A phenylalanine sits on a loop of our target, a protein from Pyronemataceae fungi annotated as similar to thioredoxin. Together with a short helix and neighbouring loops, it forms the site for an 84-residue minibinder. Every structure and outcome we will see is a computer prediction, with nothing measured.

Here is the target: MLTPLRPSLRLALRATATATRGFSSTPTPAAVRIFDPITRRDDFHTTTRLATTANTPLIAFWTASFCPSCRSIKPKIMEYLENRDEGLPDIMFCEVELDAQGGNVAELGGRYMISTLPTLLSFQRGEPVQDSRWTDIRAMSKKERIAEWIEEQAKGKGATGNISFGGLFR

And here is the starting binder: SRERERLRERLRQLREHREELRRELEESIRILAELAREEARKGGRASKELRAEVEAYAQKVAFLNNLIGITQELIDEVKRALAQ

This is the structural model for those sequences.
Amino acid sequence: MLTPLRPSLRLALRATATATRGFSSTPTPAAVRIFDPITRRDDFHTTTRLATTANTPLIAFWTASFCPSCRSIKPKIMEYLENRDEGLPDIMFCEVELDAQGGNVAELGGRYMISTLPTLLSFQRGEPVQDSRWTDIRAMSKKERIAEWIEEQAKGKGATGNISFGGLFR
Amino acid sequence: SRERERLRERLRQLREHREELRRELEESIRILAELAREEARKGGRASKELRAEVEAYAQKVAFLNNLIGITQELIDEVKRALAQ
């Protein structure tokens, strides 16, 4: 074994998608795109536009540097995303650091009514899915609950507009 | 109108959010006061972990105060829109 620091082969392929010079001719399909942590409001807006254009759910993980639960939960979320089955529906993920300086990112906390940290909130077509809001830190610390919640958002993307009301009224 | 109904709904939500933040702030201030008392009682014997926890709650209090201010600005914007 090379090291226990070696992530799963799928993570290496996804992470190396930007560094897969050896695989440039046939990029591995990625079922998840993980953005760098958001520290500026404008970067969040750009990210939501990318997700909207791709018709892909965006999972936003709202944090601050002083939040111990954020630090303990983040690795669990990242482990799931990094090992997520490539055959599952596409999703996008970003952390939003609400206490970042100089980027006016705290305004997003008011705009999306983030009251506790961490919060997980899903976005569809640039709008928050209010029913997706998840603030139960105890549940969020459990890998099975993280997986369940993420896949619920993934199933609900573009088809969610149908399933919420469109699926009921089609 | 449906736009005015949406604005009233948003105003209700923002006011509820502001009150939730105020409750979080009050609880955080209580916890900070308890931690600061413990730190003071221990003086030079206060652990690095305790000192870090005091600092984290001070930062949380400052963050919540800022977020309440932002939320109030959003409330005022909606109120202005409703006044038109």
């Amino acid at each position: 074994m090379l090291t226990p620091l070696r992530p799963s082969l799928r993570l290496a392929l996804r992470a190396t998608a930007t560094a897969t010079r050896g695989f440039s001719s046939t990029p591995t399909p990625a079922a998840v795109r993980i953005f760098d942590p958001i520290t500026r409001r404008d970067d969040f807006h750009t990210t939501t536009r990318l997700a909207t254009t791709a018709n892909t759910p965006l999972i936003a993980f709202w944090t601050a540097s002083f939040c111990p639960s954020c630090r303990s939960i983040k690795p669990k979320i990242m482990e799931y995303l990094e090992n997520r089955d490539e055959g599952l529906p596409d999703i996008m993920f970003c952390e939003v650091e609400l206490d970042a300086q100089g980027g006016n990112v705290a305004e997003l906390g008011g705009r999306y009514m983030i009251s506790t940290l961490p919060t997980l909130l899903s976005f569809q077509r640039g709008e928050p899915v209010q029913d997706s809001r998840w603030t139960d830190i105890r549940a969020m610390s459990k890998k099975e609950r993280i997986a369940e919640w993420i896949e619920e958002q993934a199933k609900g993307k573009g088809a969610t507009g149908n399933i919420s009301f469109g699926g009921l009224f089609r | 109108s449906r736009e005015r109904e949406r604005l009233r709904e948003r105003l209700r939500q923002l006011r509820e959010h502001r009150e939730e933040l105020r409750r979080e702030l009050e609880e955080s201030i209580r916890i900070l006061a308890e931690l600061a008392r413990e730190e003071a009682r221990k003086g030079g014997r206060a652990s690095k972990e305790l000192r870090a926890e005091v600092e984290a709650y001070a930062q949380k209090v400052a963050f919540l105060n800022n977020l309440i201010g932002i939320t109030q600005e959003l409330i005022d914007e909606v109120k202005r829109a409703l006044a038109q």

The binder presents two helices. The first runs along the target's loop from Met113 to Ser115. The second reaches from that phenylalanine, Phe66, to the target's helix around Ala106 and Gly110. Each step changes the binder and compares the result with the parent, our best design so far.

## Step 1: Position 21

We begin on the first helix, changing leucine 21 to glutamine. The leucine rests against the target's Ser115.

The design ranks far worse. Glutamine only grazes the serine, and the binder's Glu20 loses both its packing and its hydrogen bond there. Perhaps the leucine helps hold this stretch in position, which a flexible polar side chain does less well.

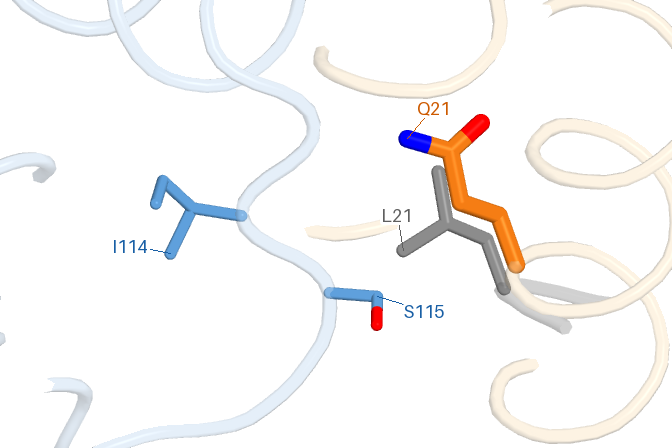
Leucine 21 to glutamine near Ile114 and Ser115, with the old side chain gray, the new one orange and target residues blue. These views use one predicted model apiece and draw its polar contacts as dashes; the text follows the consensus of the predictions, so the two can differ.

## Step 2: Positions 10 and 63

Now two changes: arginine 10 to histidine and phenylalanine 63 to valine. The arginine brushes the target's Arg111, while the phenylalanine nestles among its Phe66, Leu98 and Leu117.

Together they are predicted to diminish binding sharply, and no reliable complex emerges. Valine may be too short for that hydrophobic patch, though the histidine could also contribute.

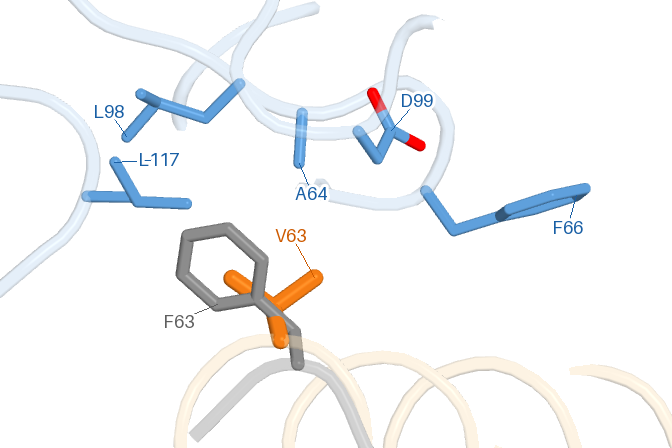
Phenylalanine 63 to valine, with the target's Phe66, Leu98 and Leu117.

## Step 3: Positions 14 and 67

Next we change leucine 14 to isoleucine and leucine 67 to phenylalanine. These leucines touch the target's Met113 and Gly109, respectively.

This pair ranks far worse, leaving the binder's placement uncertain. Isoleucine branches close to the backbone and phenylalanine adds bulk, so either could disturb the fit.

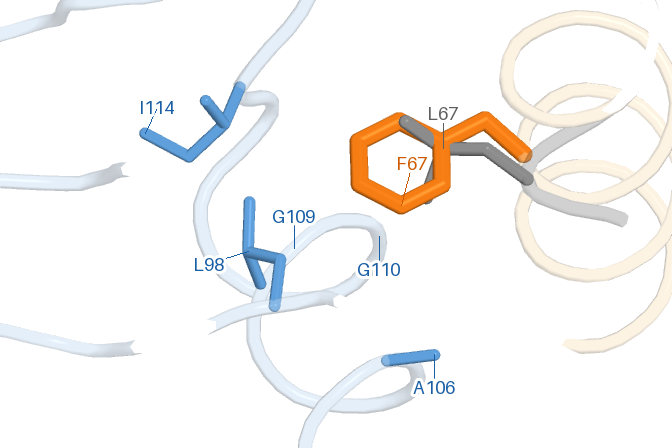
Leucine 67 to phenylalanine, near the target's Ala106, Gly109 and Ile114.

## Step 4: Position 17

Histidine 17 to aspartate alters a residue that lies across the target's Met113, Ile114 and Ser115.

The prediction is for greatly diminished binding, with no trustworthy arrangement of the two chains. Aspartate removes a flat ring and brings a negative charge, which is probably costly against this uncharged loop.

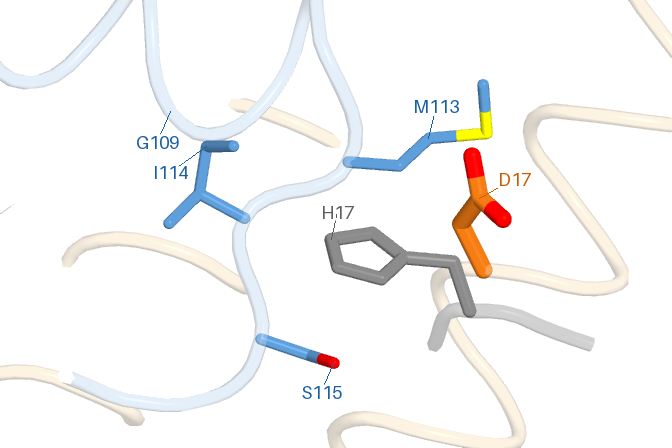
Histidine 17 to aspartate, beside the target's Met113, Ile114 and Ser115.

## Step 5: Position 24

Farther along, we change glutamate 24 to tyrosine. The glutamate makes only glancing contact with the target's Ser115 and Thr116.

The ranking is about the same, so we keep the parent. The ring does settle against both residues, but extra contact at this polar edge seems to count for little.

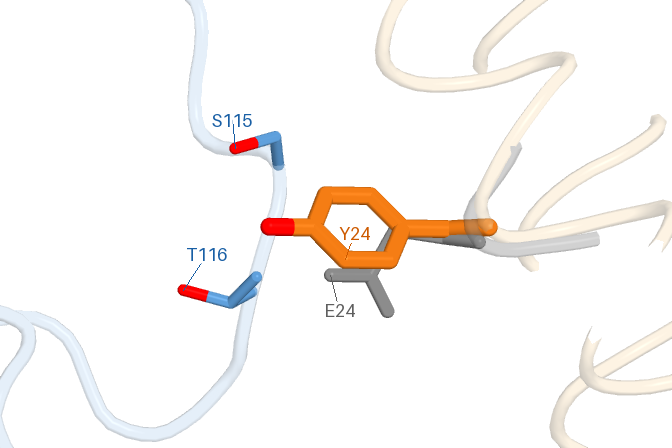
Glutamate 24 to tyrosine, beside the target's Ser115 and Thr116.

## Step 6: Positions 14 and 60

Here leucine 14 to isoleucine comes with lysine 60 to phenylalanine. In the parent, the leucine meets the target's Met113 and the lysine lies along its Phe66.

The result ranks far worse, and again the complex is uncertain. Isoleucine 14 has now appeared in two such designs, which makes it a suspect, but neither tests it alone.

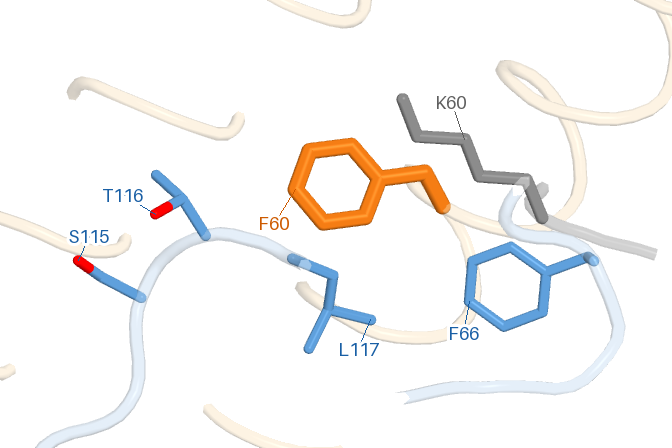
Lysine 60 to phenylalanine, with the target's Phe66 and Leu117.

## Step 7: Position 10

Consider arginine 10 to lysine, at a position that just reaches the target's Arg111.

Predicted binding is essentially unchanged, and the parent stays. Lysine keeps the positive charge but makes no consistent contact with the target, suggesting that the arginine's light touch matters little.

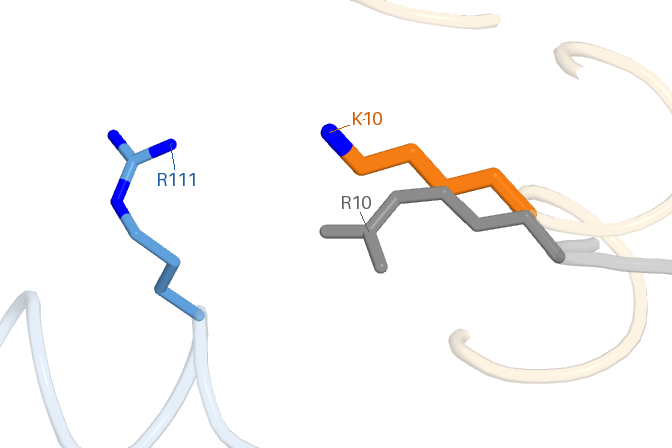
Arginine 10 to lysine, near the target's Arg111.

## Step 8: Positions 63 and 66

On the second helix, we change phenylalanine 63 to isoleucine and asparagine 66 to leucine. The ring contacts the target's Phe66, Leu98 and Leu117, and the asparagine skims its Ala106.

This design ranks far worse. The binder shifts: isoleucine meets the target's Phe66, Cys67 and Leu117 but leaves Leu98, and the new leucine also leans on Phe66. Some fresh contacts form, including a hydrogen bond from the binder's His17 to the target's Ile114 backbone, but the binder's Glu20 lets go of the target's Ser115. The two changes seem to favor a poorer seating, and we cannot separate their effects.

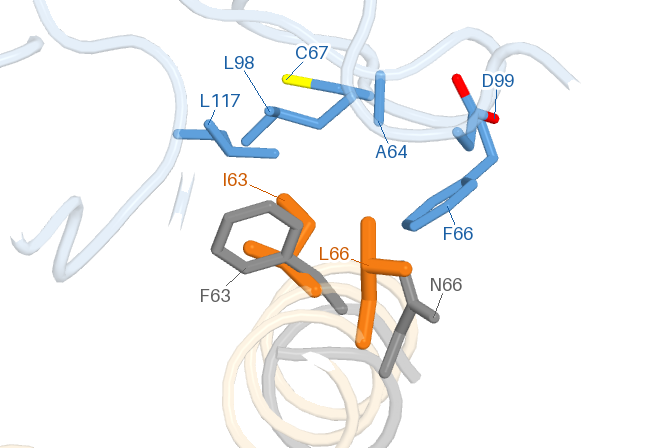
Phenylalanine 63 to isoleucine and asparagine 66 to leucine, with the old binder laid onto the new pose near the target's Phe66, Cys67, Leu98 and Leu117.

## Step 9: Position 24

Glutamate 24 to aspartate shortens the side chain that brushes the target's Ser115 and Thr116.

It ranks level with the parent, which we retain. Aspartate still grazes Ser115. The binder's Leu21 loses its contact with that serine, while its Gln13 picks up the target's Phe165. Position 24 looks tolerant, and Leu21's direct contact may not be the whole explanation for step 1.

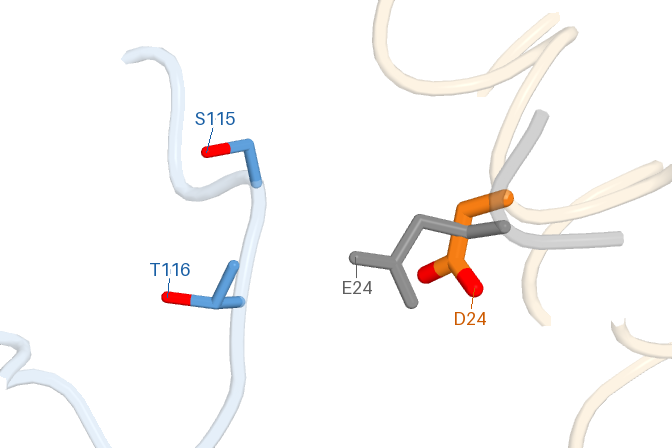
Glutamate 24 to aspartate, next to the target's Ser115 and Thr116.

## Step 10: Positions 14 and 67

We now change leucine 14 to tyrosine and leucine 67 to tyrosine. Recall that the first touches the target's Met113 and the second its Gly109.

The pair is predicted to boost binding, and both changes carry forward into a new parent. Tyr14 spans the target's Arg111 and Met113. Tyr67 lies against the target's Ala106 and Gly109 and hydrogen-bonds to the backbone of Gly109 and Ile114, while the binder's Phe63 gives up the target's Leu117. Glycine leaves backbone accessible, so a ring tipped with a hydroxyl plausibly suits this spot, although this step cannot divide the credit.

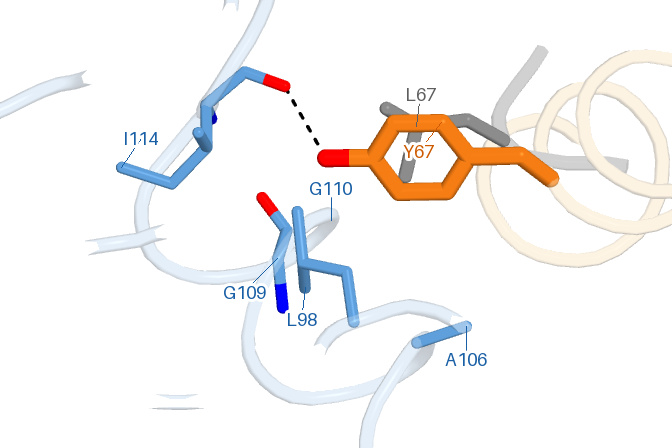
Leucine 67 to tyrosine, with the target's Ala106, Gly109 and Ile114.

## Step 11: Positions 56 and 67

From this parent, we make alanine 56 to leucine and tyrosine 67 to histidine. The alanine hardly reaches the target's Phe66, and the tyrosine makes the backbone hydrogen bonds we just saw.

The combination ranks far worse. Leucine gains contact with Phe66, while histidine touches the target's Leu98 and Ala106 and makes neither bond. It is probably too short to reach, though the leucine may share responsibility.

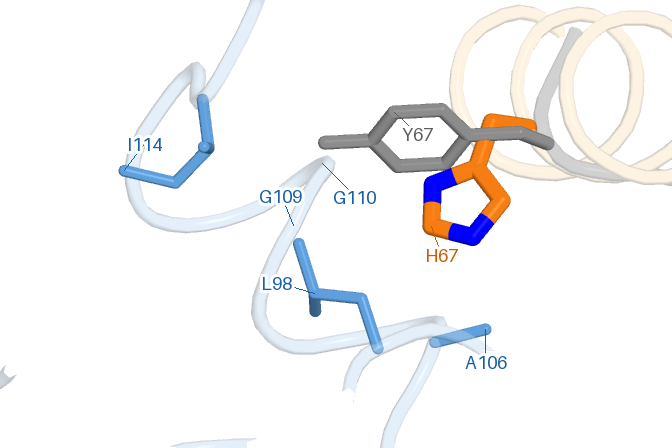
Tyrosine 67 to histidine, among the target's Leu98, Ala106, Gly109 and Ile114.

## Step 12: Position 17

Histidine 17 to tyrosine enlarges the ring that covers the target's Met113, Ile114 and Ser115.

This is predicted to diminish binding greatly. Tyr17 keeps those contacts, adds the target's Gly110, and hydrogen-bonds to the backbone of Gly109 and Ile114. Those were the partners of the binder's Tyr67, which loses both and bonds to the target's Leu98 backbone instead. The two hydroxyls apparently compete for one site.

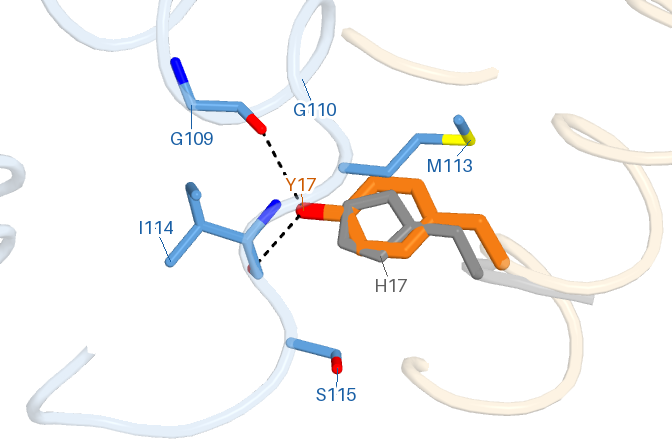
Tyrosine replacing histidine 17, by the target's Gly109, Met113, Ile114 and Ser115.

## Step 13: Position 70

We turn to isoleucine 70 to glutamine. The isoleucine sits on the target's helix at Ala106 and Glu107.

The design ranks worse. Glutamine keeps Ala106 but loses Glu107. A branched hydrophobic side chain likely covers this surface better than a slender polar one.

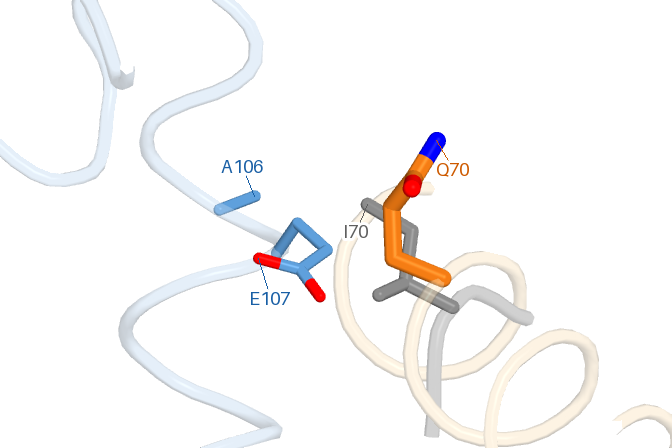
Isoleucine 70 to glutamine, against the target's Ala106 and Glu107.

## Step 14: Position 67

Tyrosine 67 to phenylalanine removes just a hydroxyl from the residue that rests on the target's Ala106 and Gly109 and bonds to the backbone of Gly109 and Ile114.

Predicted binding is greatly diminished. The ring still contacts the target's Leu98, Ala106, Gly109 and Ile114, and the binder's Phe63 regains the target's Leu117, but both hydrogen bonds are gone. This change isolates the hydroxyl, and we can infer that packing does not make up for its bonds.

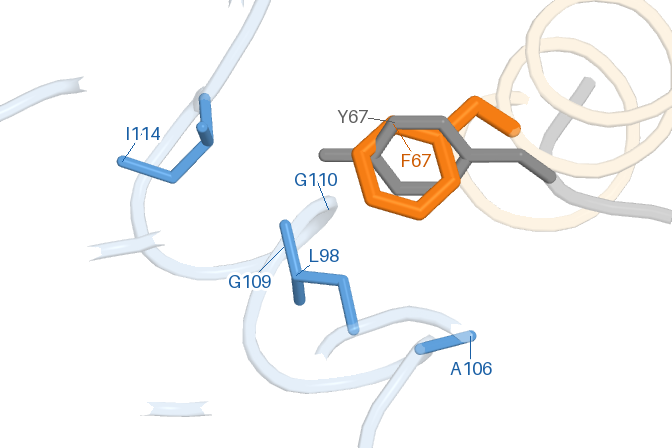
Tyrosine 67 to phenylalanine, near the target's Leu98, Ala106, Gly109 and Ile114.

## Step 15: Position 13

Back on the first helix, we change glutamine 13 to tryptophan. The glutamine leans on the target's Met113.

This one ranks worse. Tryptophan also touches Met113, but the binder moves and its Glu20 no longer nestles against the target's Ser115. The large ring may disturb the seating without finding a new partner.

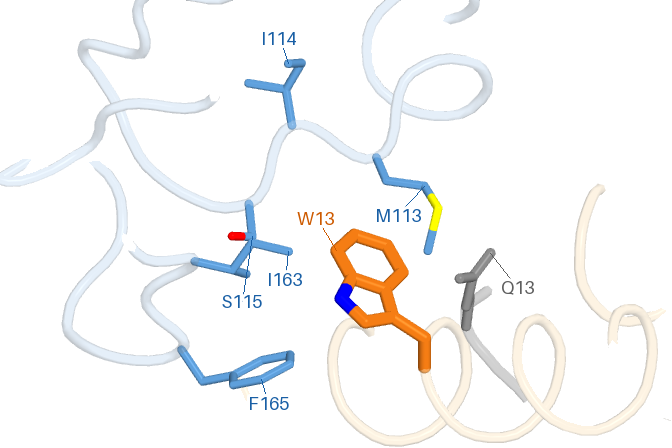
Glutamine 13 to tryptophan, with the target's Met113, Ser115 and Phe165.

## Step 16: Positions 14 and 63

Next come tyrosine 14 to leucine and phenylalanine 63 to arginine. The tyrosine contacts the target's Arg111 and Met113, and the phenylalanine now meets its Phe66, Leu98 and Asp99.

The pair ranks far worse and gives no dependable complex. The starting design accommodated leucine 14, so suspicion falls on putting a charge into a mostly hydrophobic patch, even with Asp99 nearby. Losing the tyrosine may matter too.

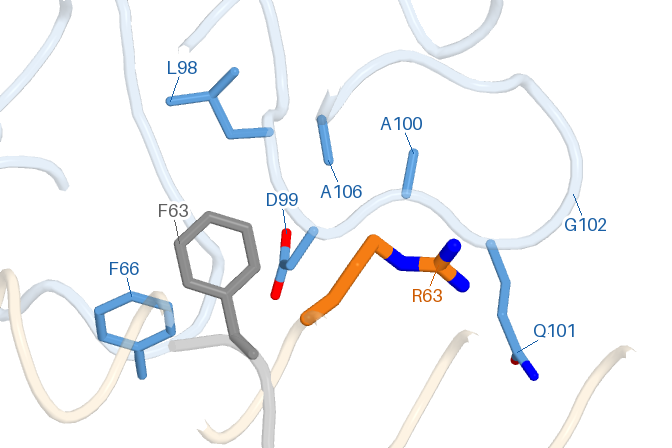
Phenylalanine 63 to arginine, near the target's Phe66, Leu98 and Asp99.

## Step 17: Position 70

Isoleucine 70 to glycine strips away the side chain that covers the target's Ala106 and Glu107.

The change is predicted to diminish binding severely. Glycine scarcely touches Glu107, and small gains by the binder's His17 and Leu74 do not compensate. It probably leaves a gap and may loosen the helix, consistent with a larger penalty than glutamine's.

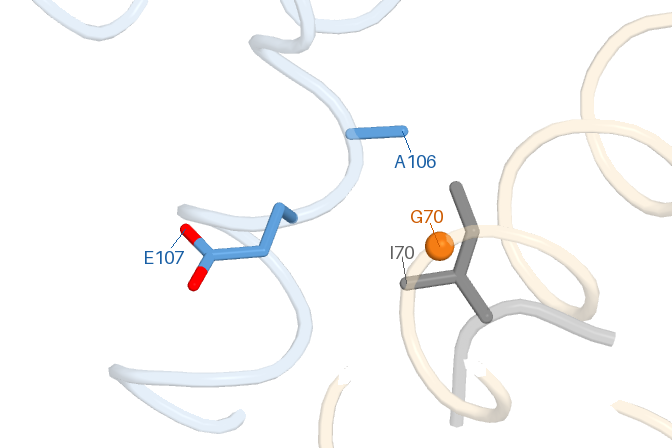
Isoleucine 70 to glycine, facing the target's Ala106 and Glu107.

## Step 18: Position 17

We change histidine 17 to phenylalanine, at the position lying over the target's Met113, Ile114 and Ser115.

The design ranks better, and we carry the change forward. Phenylalanine keeps all three contacts and adds the target's Gly110, while the binder's Tyr67 retains its hydrogen bonds. It seems to supply the flat surface that aspartate lacked, without the competing hydroxyl that tyrosine brought.

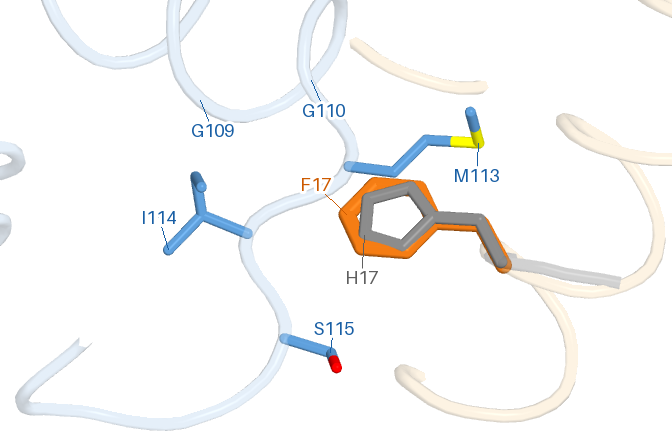
Histidine 17 to phenylalanine, with the old binder laid onto the new pose beside the target's Gly110, Met113, Ile114 and Ser115.

## What this target wants

That gives us the best design overall: SRERERLRERLRQYREFREELRRELEESIRILAELAREEARKGGRASKELRAEVEAYAQKVAFLNNYIGITQELIDEVKRALAQ

It carries leucine 14 to tyrosine, histidine 17 to phenylalanine and leucine 67 to tyrosine. It ranks far better than the start, and its interface is predicted with confidence.

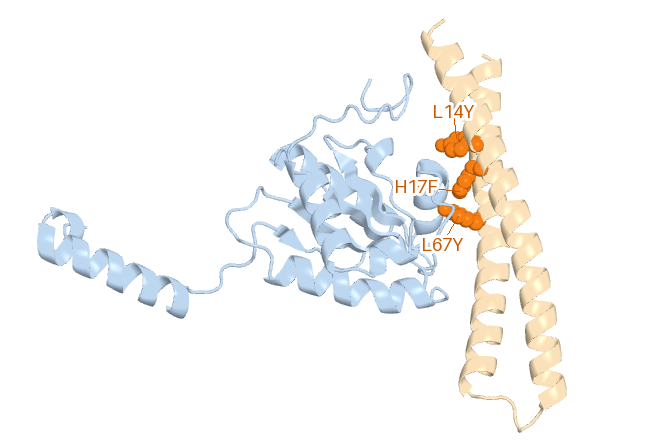
The final complex, with the target pale blue, the binder pale orange and the side chains that differ from the start as orange spheres.

The predictions favor two neighbouring binder rings with distinct jobs: tyrosine at 67 to hydrogen-bond with the target's Gly109 and Ile114 backbone, and phenylalanine at 17 to cover the loop beside it. They favor a branched hydrophobic residue at 70, over the target's Ala106 and Glu107. They also support phenylalanine at 63, against the target's Phe66 and Leu98, and tyrosine at 14, against its Met113, though those positions were only changed alongside others.

Around this core, the predictions favor keeping the binder's Leu21 and its Glu20 hydrogen bond to the target's Ser115. Binder positions 10 and 24 tolerate the single changes tried. The things to avoid are a negative charge or a rival hydroxyl at 17, losing the hydroxyl at 67, a polar or absent side chain at 70, glutamine at 21, and the bulk of tryptophan at 13.